Biochemist: The target is the mobilization protein MobL from Alphaproteobacteria, possibly a single domain of it: MASYHLSAKAVSRSTGRSAVGAAAYRSGERLTNERDGVTHDYTRKGGVLSSFIVAPAGAEAWASDRSGLWNRAEAAEARKDAKVAREYELALPAELSAPEREALARQFAEAVVERFGVVADVALHAPHREGDQRNWHAHILTTTRAANENGLGAKTRVLDSPKTSGVEIEALRELWAKQVNAALERARETVRVDHRSFARRDAERGFDPRDRIRPPGCSPWPCRHGDRAAGSS

The starting binder is a nanobody: QVQLQESGGGLVQAGGSLRLSCAASGIIFRYAGAAWYRQTPGKQRERIAIIYRYGGKSYVDSVKGRFTISRDDAKNTMYLQMNSLIPEDTAVYYCNLTDLDLVPKENFWGRGTQVTVSS

Predicted starting complex, target first:
């Protein structure tokens, strides 16, 4: 059964976080934050399957160095309460192969990069040993600033403004569902996901008589994760 | 249904300027990726400038400092201001828009406009 999950939040100095620390944890690496001299060493962290950086055109040469990238992100912010990165957490379908899950995560990161001109640092994680063994996921850490050949530039304020960020995040949530469903279709899976909540999906269906006769894409009722339009496998 | 209309090409002497425009219809421009490409005979089409949704602009080294990409979302139009033109800038210039809301994403291309820079 395919699950839908996309969460988005800021990495902020006001909560004691740094972009370098966040990147080190997600990639399972040792990175030193030059701003404060703190070394973050997660080289003993298990469950990191792979990591890679997606950069906008022109920024590839300098942005491909993870330590350099995130130290530039820290250096670009003067305020002690700055938002230094944005992070996305994505559920990857267990029905896909490992290469298919990586390609899917790359596809979403590429879309974010193309849409906003930010750099994306992607890490694929295995399910936690003691948790749900179907919980494959990706972490995507993005710069808050657009990137070009000269480094980091202007803040991508459309993602920070109360007037616009909700619309943009909803658009990303819908895109993720479409990309997941296209990947499942290519893998010949019949399960699907929907970015809307169960309550919102039911409200948008109205009085569909089929929902009273059969479960609406979930079995058994109620679903614990996401929604399926149809099931098989 | 998506249509791109380029204008502003032509013949210009070295050192001169041109302004290319690309008007788009059939696409919600504010979500599109926008870029200018050019192609010289015998070479592959190259992206020379890109403008992101709310962020940076990027240029290849050969045009940096001379060309400026810009976009007017209200008019659904993209521009390329080309200054200090040199004969090596002679090419067909293409407007490119990418619908980032489609899966798979789709690229849309203009027919191209010829720019010829005489020495």

Where do they meet?

Structural biologist: Every structure and outcome here is predicted, and none rests on a binding measurement. Numbering runs sequentially along each chain, with no antibody scheme.

The site includes the target's helical E114, R115 and F116, a helix bearing E168, K178 and Q179, and loops around A57 and E149. The binder's CDR2 and CDR3 both reach target E114 and R115, while its framework K64 forms a salt bridge with target E149.

Biochemist: The first step is R53S/Y59H. Better, worse or a tie?

Structural biologist: Worse, by prediction. In CDR2, binder R53 makes a backbone-to-backbone hydrogen bond with target R115, rests against R115 and F116, and pairs with E168. Serine is too short and lacks the charge to replace that salt bridge. Binder Y59 only grazes target E149, but the substitutions come together and yield no reliable pose, so neither can take the blame alone. The start remains the running best.

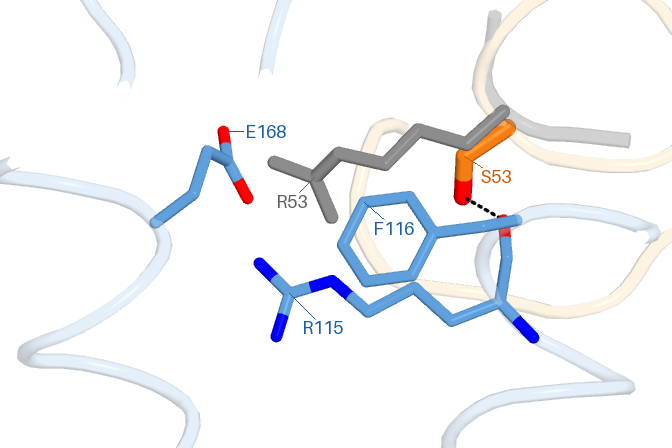
R53S near target R115, F116 and E168, with the old side chain gray, the new one orange and target residues blue. Each close-up shows one of several predicted models, with close polar atoms joined by dashes; some don't hold up in repeat predictions, and the text doesn't count them.

Biochemist: Is V103Y worth pursuing for binding?

Structural biologist: No, it is predicted to bind worse. Binder V103, in CDR3, nestles against target K178 and Q179. A tyrosine ring may be too bulky for this helix surface, though the variant cannot be placed well enough to tell. Valine stays.

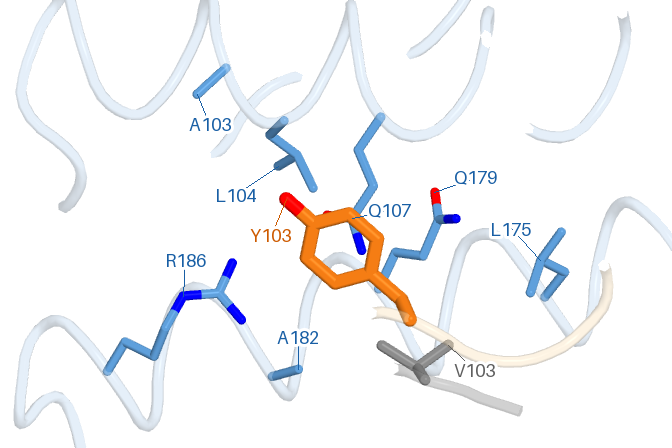
V103Y laid onto the earlier design's pose, near target Q107, L175, Q179 and A182.

Biochemist: Where does Y54A stand relative to the running best?

Structural biologist: Far ahead, as computed. The binder's CDR2 tyrosine lies against target V158, whereas alanine meets T156. Removing the ring may let the loop settle more comfortably, although the exchange of contacts alone doesn't explain so large a gain. Y54A is carried forward.

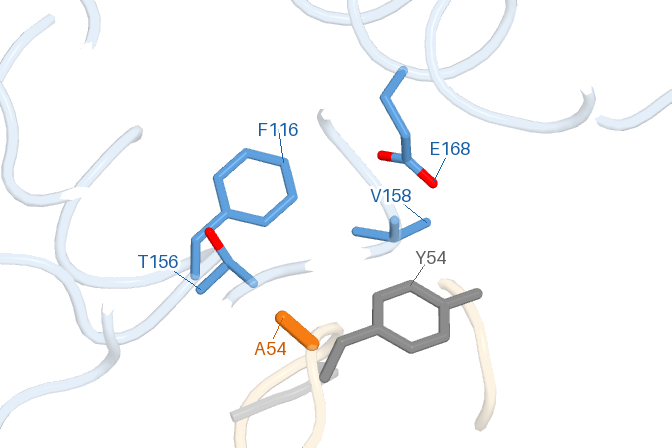
Y54A with target F116, T156, V158 and E168.

Biochemist: How do you rate F29I/R53A?

Structural biologist: Most likely very harmful to predicted binding, and it is dropped. Binder F29, in CDR1, has no lasting target contact, while alanine at 53 removes the side chain that reaches target E168. No dependable pose emerges. Losing the arginine is a plausible cause, but F29I could also disturb the binder's own loop.

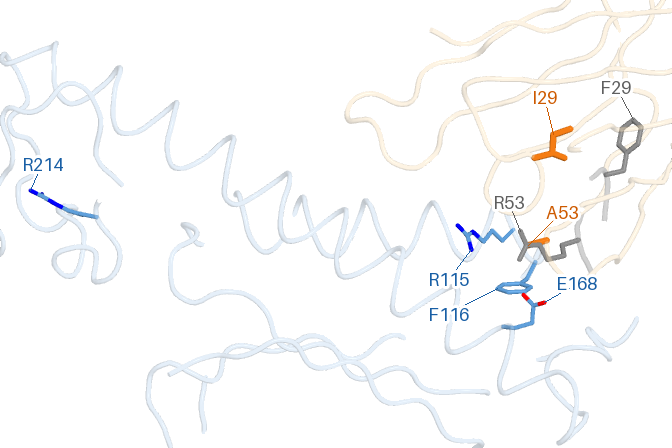
F29I/R53A with target R115, F116, E168 and R214.

Biochemist: What does Y31V/D101R do to the strength of the complex?

Structural biologist: It is predicted to weaken it greatly, so the running best stands. Binder Y31 has no consistent contact in that design. Binder D101 forms a salt bridge with target R115 and a backbone hydrogen bond to K178. Arginine would bring a positive charge toward those basic residues. Repulsion is only an inference, since the variant's pose is uncertain and Y31V comes with it.

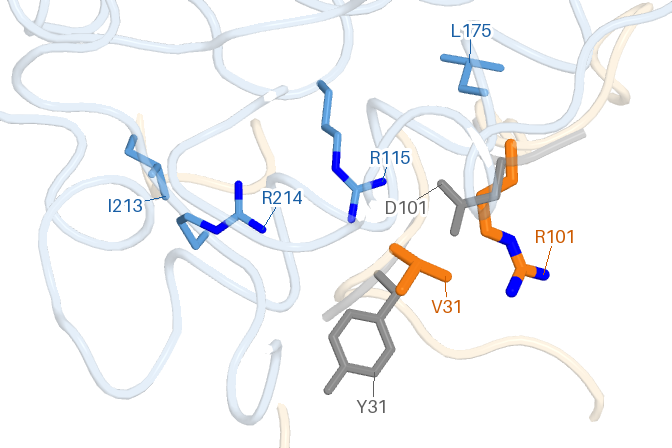
Y31V/D101R with target R115, L175, I213 and R214.

Biochemist: Could D101N/N107D give the binder a tighter hold?

Structural biologist: Yes, a tighter predicted hold. Binder N101 replaces the salt bridge to target R115 with a hydrogen bond and keeps its backbone bond to K178, so a negative charge seems unnecessary here. Binder position 107 makes no persistent contact before or after.

Elsewhere, binder Y31 now leans on target R115, binder S58 rests against target A57, and binder K64 recovers the salt bridge to target E149 seen at the start. I can't divide the credit between the substitutions. Both join Y54A in the running best.

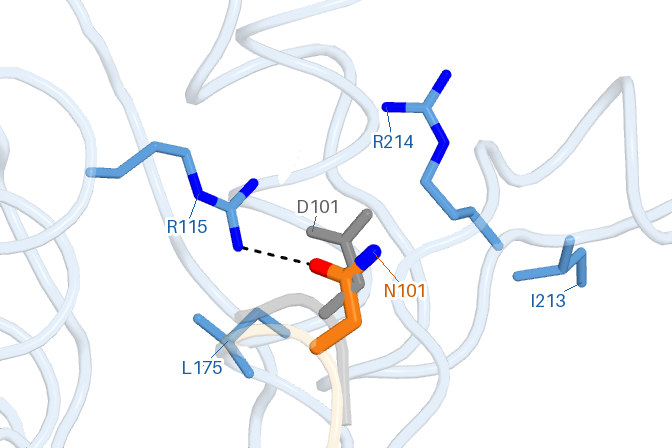
D101N with target R115, L175, I213 and R214.

Biochemist: Which tag fits R53A/T98R: better, worse or tie?

Structural biologist: Worse, by a wide predicted margin, so it isn't kept. The binder again gives up the arginine that meets target F116 and E168. Its T98, in CDR3, has no stable target contact, and an arginine there evidently doesn't compensate. With no trustworthy pose, I can't say where that side chain goes.

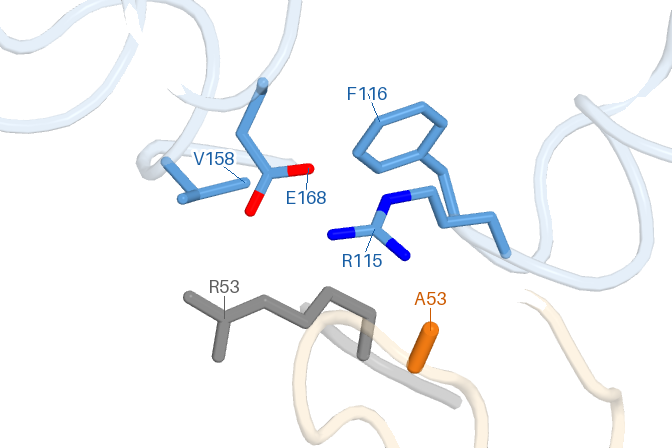
R53A with target R115, F116, V158 and E168.

Biochemist: Is L100I worth taking further?

Structural biologist: No, its computed binding is far worse. Binder L100 lies against target E114 and R115, and its backbone hydrogen-bonds to R115. Isoleucine keeps the packing but loses that bond. It branches closer to the main chain, which may nudge CDR3 out of position despite its matching size. Leucine stays.

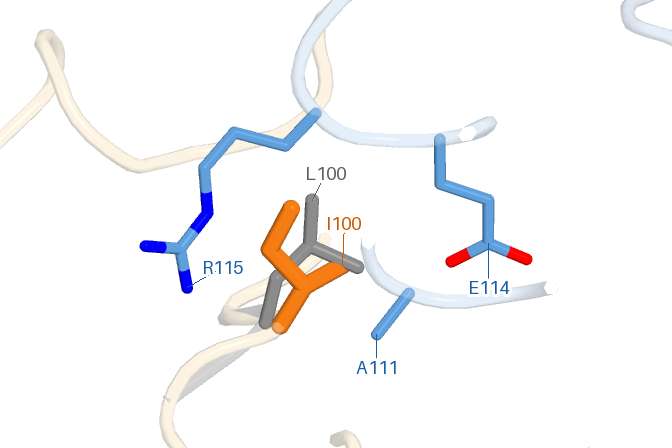
L100I with target A111, E114 and R115.

Biochemist: And where does Y31R/L100I stand against the running best?

Structural biologist: Far behind in the predictions, and it is set aside. Binder Y31 sits against target R115 and A171; arginine trades that for a salt bridge with target E174. Binder I100 again lacks the backbone bond to target R115. The new charge pair doesn't rescue L100I, and the effect of Y31R by itself remains unknown.

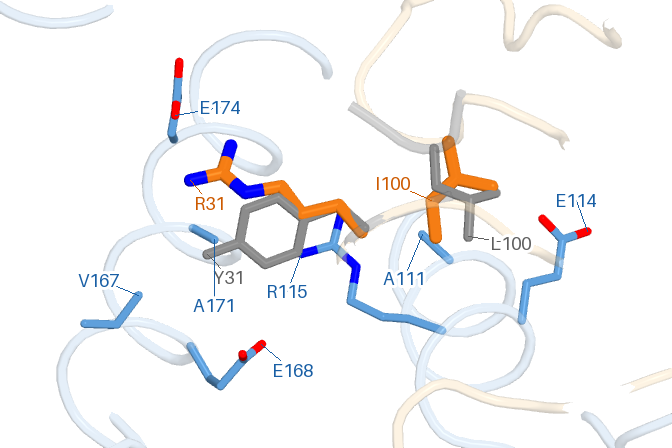
Y31R/L100I with target E114, R115, A171 and E174.

Biochemist: Rate Y52E/V103R as a change to binding.

Structural biologist: Very harmful, the predictions suggest, and neither substitution is kept. Binder Y52 spreads across target E114, R115, F116 and G117 and hydrogen-bonds to the backbone of A57. Glutamate would remove the ring and put a negative charge near target E114. Arginine at binder 103 would put a positive one near target K178. Either could hurt, but there is no reliable pose to distinguish them.

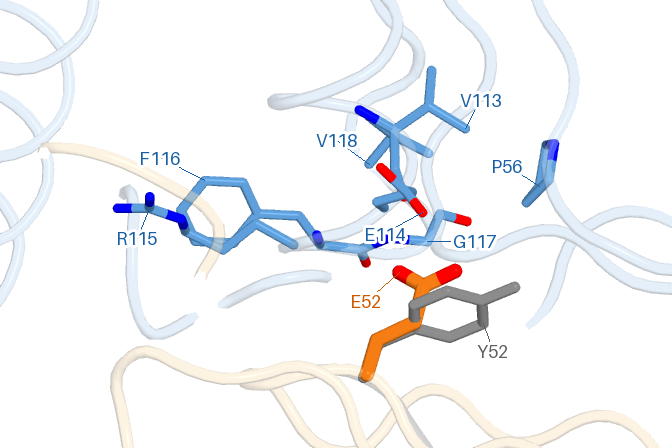
Y52E laid onto the earlier design's pose, near target P56, E114, R115, F116 and G117.

Biochemist: How does G33V affect the strength of the complex?

Structural biologist: It sharply weakens the modelled complex. Binder G33, in CDR1, has no regular target contact. Valine reaches target E114, and binder A54 gains contact with target F116, so the contacts don't explain the loss. Perhaps a branched side chain strains or crowds the neighboring loops. Glycine stays.

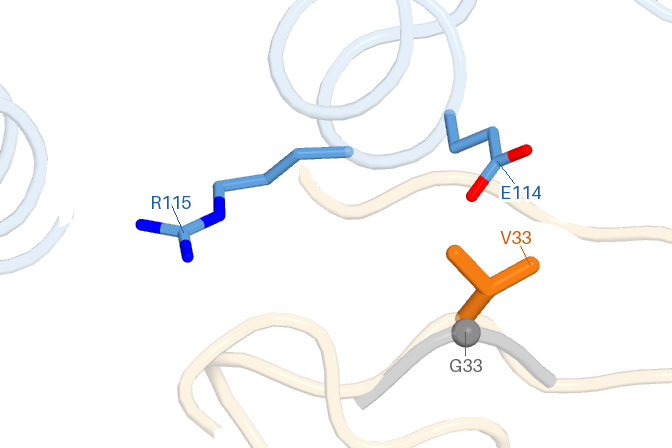
G33V with target E114 and R115.

Biochemist: Could T98R alone tighten the hold?

Structural biologist: No, a much looser hold is expected, so threonine stays. The arginine forms a salt bridge with target E114 where threonine has no lasting contact, which leaves the result unexplained. Binder K105 already pairs with that glutamate in the running best, so the newcomer might compete with it or disrupt CDR3.

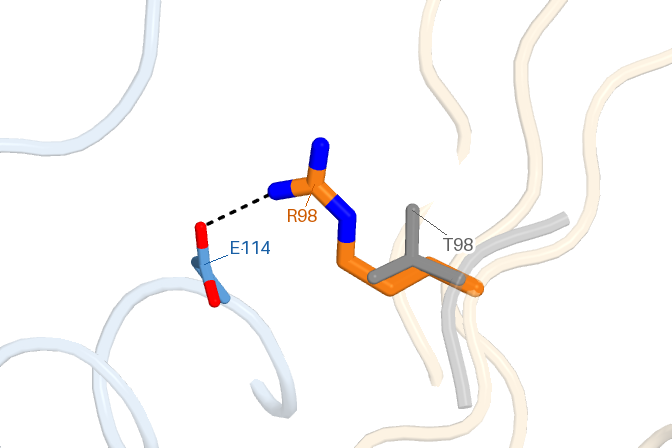
T98R with target E114.

Biochemist: And R53A by itself: better, worse or a tie?

Structural biologist: Far worse, as predicted. Alanine cannot reproduce the arginine's salt bridge to target E168 or its reach across R115 and F116. It could in principle keep the backbone bond, yet no convincing pose appears, which points to the side chain. R53A alone could therefore account for the losses in both pairs containing it, although T98R is also damaging by itself.

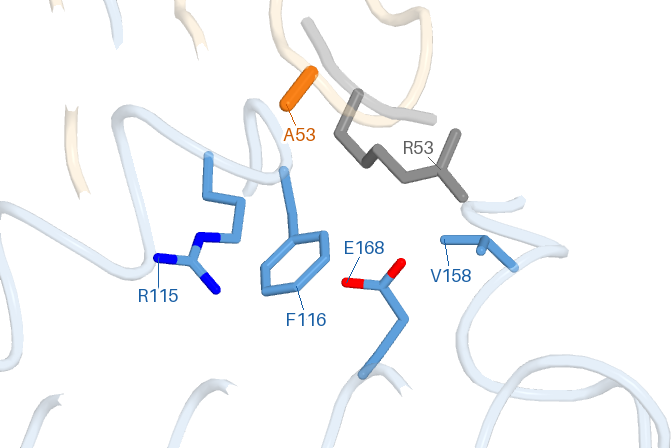
R53A with target R115, F116, V158 and E168.

Biochemist: Is G56A worth pursuing?

Structural biologist: No, it is predicted to bind much worse. At this CDR2 position, either residue only brushes target A146, and the losses appear nearby. Binder Y52 loses its hydrogen bond to the backbone of target A57, binder S58 its packing against that alanine, and binder Y59 its backbone bond to target E149. Glycine probably permits a loop shape that alanine resists.

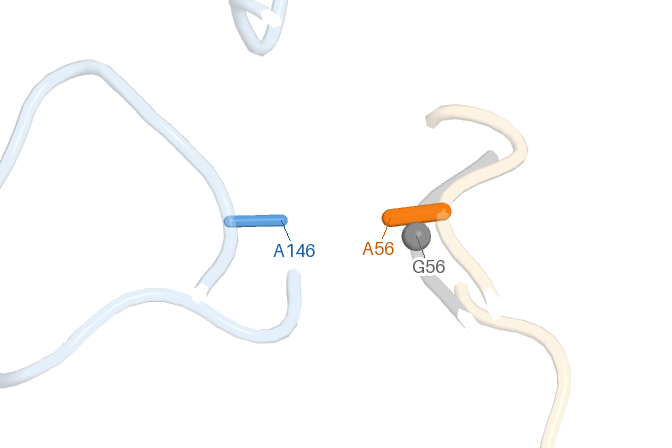
G56A with target A146.

Biochemist: Which design comes out best overall?

Structural biologist: Y54A/D101N/N107D, which is predicted to be far better than the start and has a confidently modelled interface. Its sequence is: QVQLQESGGGLVQAGGSLRLSCAASGIIFRYAGAAWYRQTPGKQRERIAIIYRAGGKSYVDSVKGRFTISRDDAKNTMYLQMNSLIPEDTAVYYCNLTDLNLVPKEDFWGRGTQVTVSS

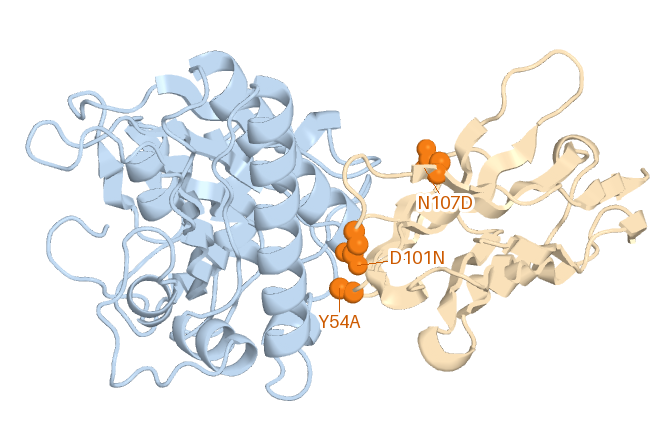
The final complex, with the target pale blue, the binder pale orange and the Y54A/D101N/N107D side chains as orange spheres.

Biochemist: So what does this target want from a binder?

Structural biologist: The predictions favor surrounding target E114, R115 and F116 with the binder's aromatic Y52, its L100, and its long, positive R53, which also reaches target E168. They favor alanine over tyrosine at binder 54, compact valine at 103 and, alongside D107, a neutral hydrogen-bonding asparagine at 101. Binder Y31 adds packing, K64 and K105 pair with target E149 and E114 respectively, and binder residues 57 to 59 hydrogen-bond to the target's loops.

They disfavor shortening binder R53, putting isoleucine at 100 or tyrosine at 103, and enlarging the glycines at 33 and 56. Introducing like charges near target E114, R115 or K178 also looks risky, though that evidence comes only from paired substitutions. An added contact or salt bridge is no assurance of better predicted binding; preserving the loops' fit and backbone hydrogen bonds appears to matter more.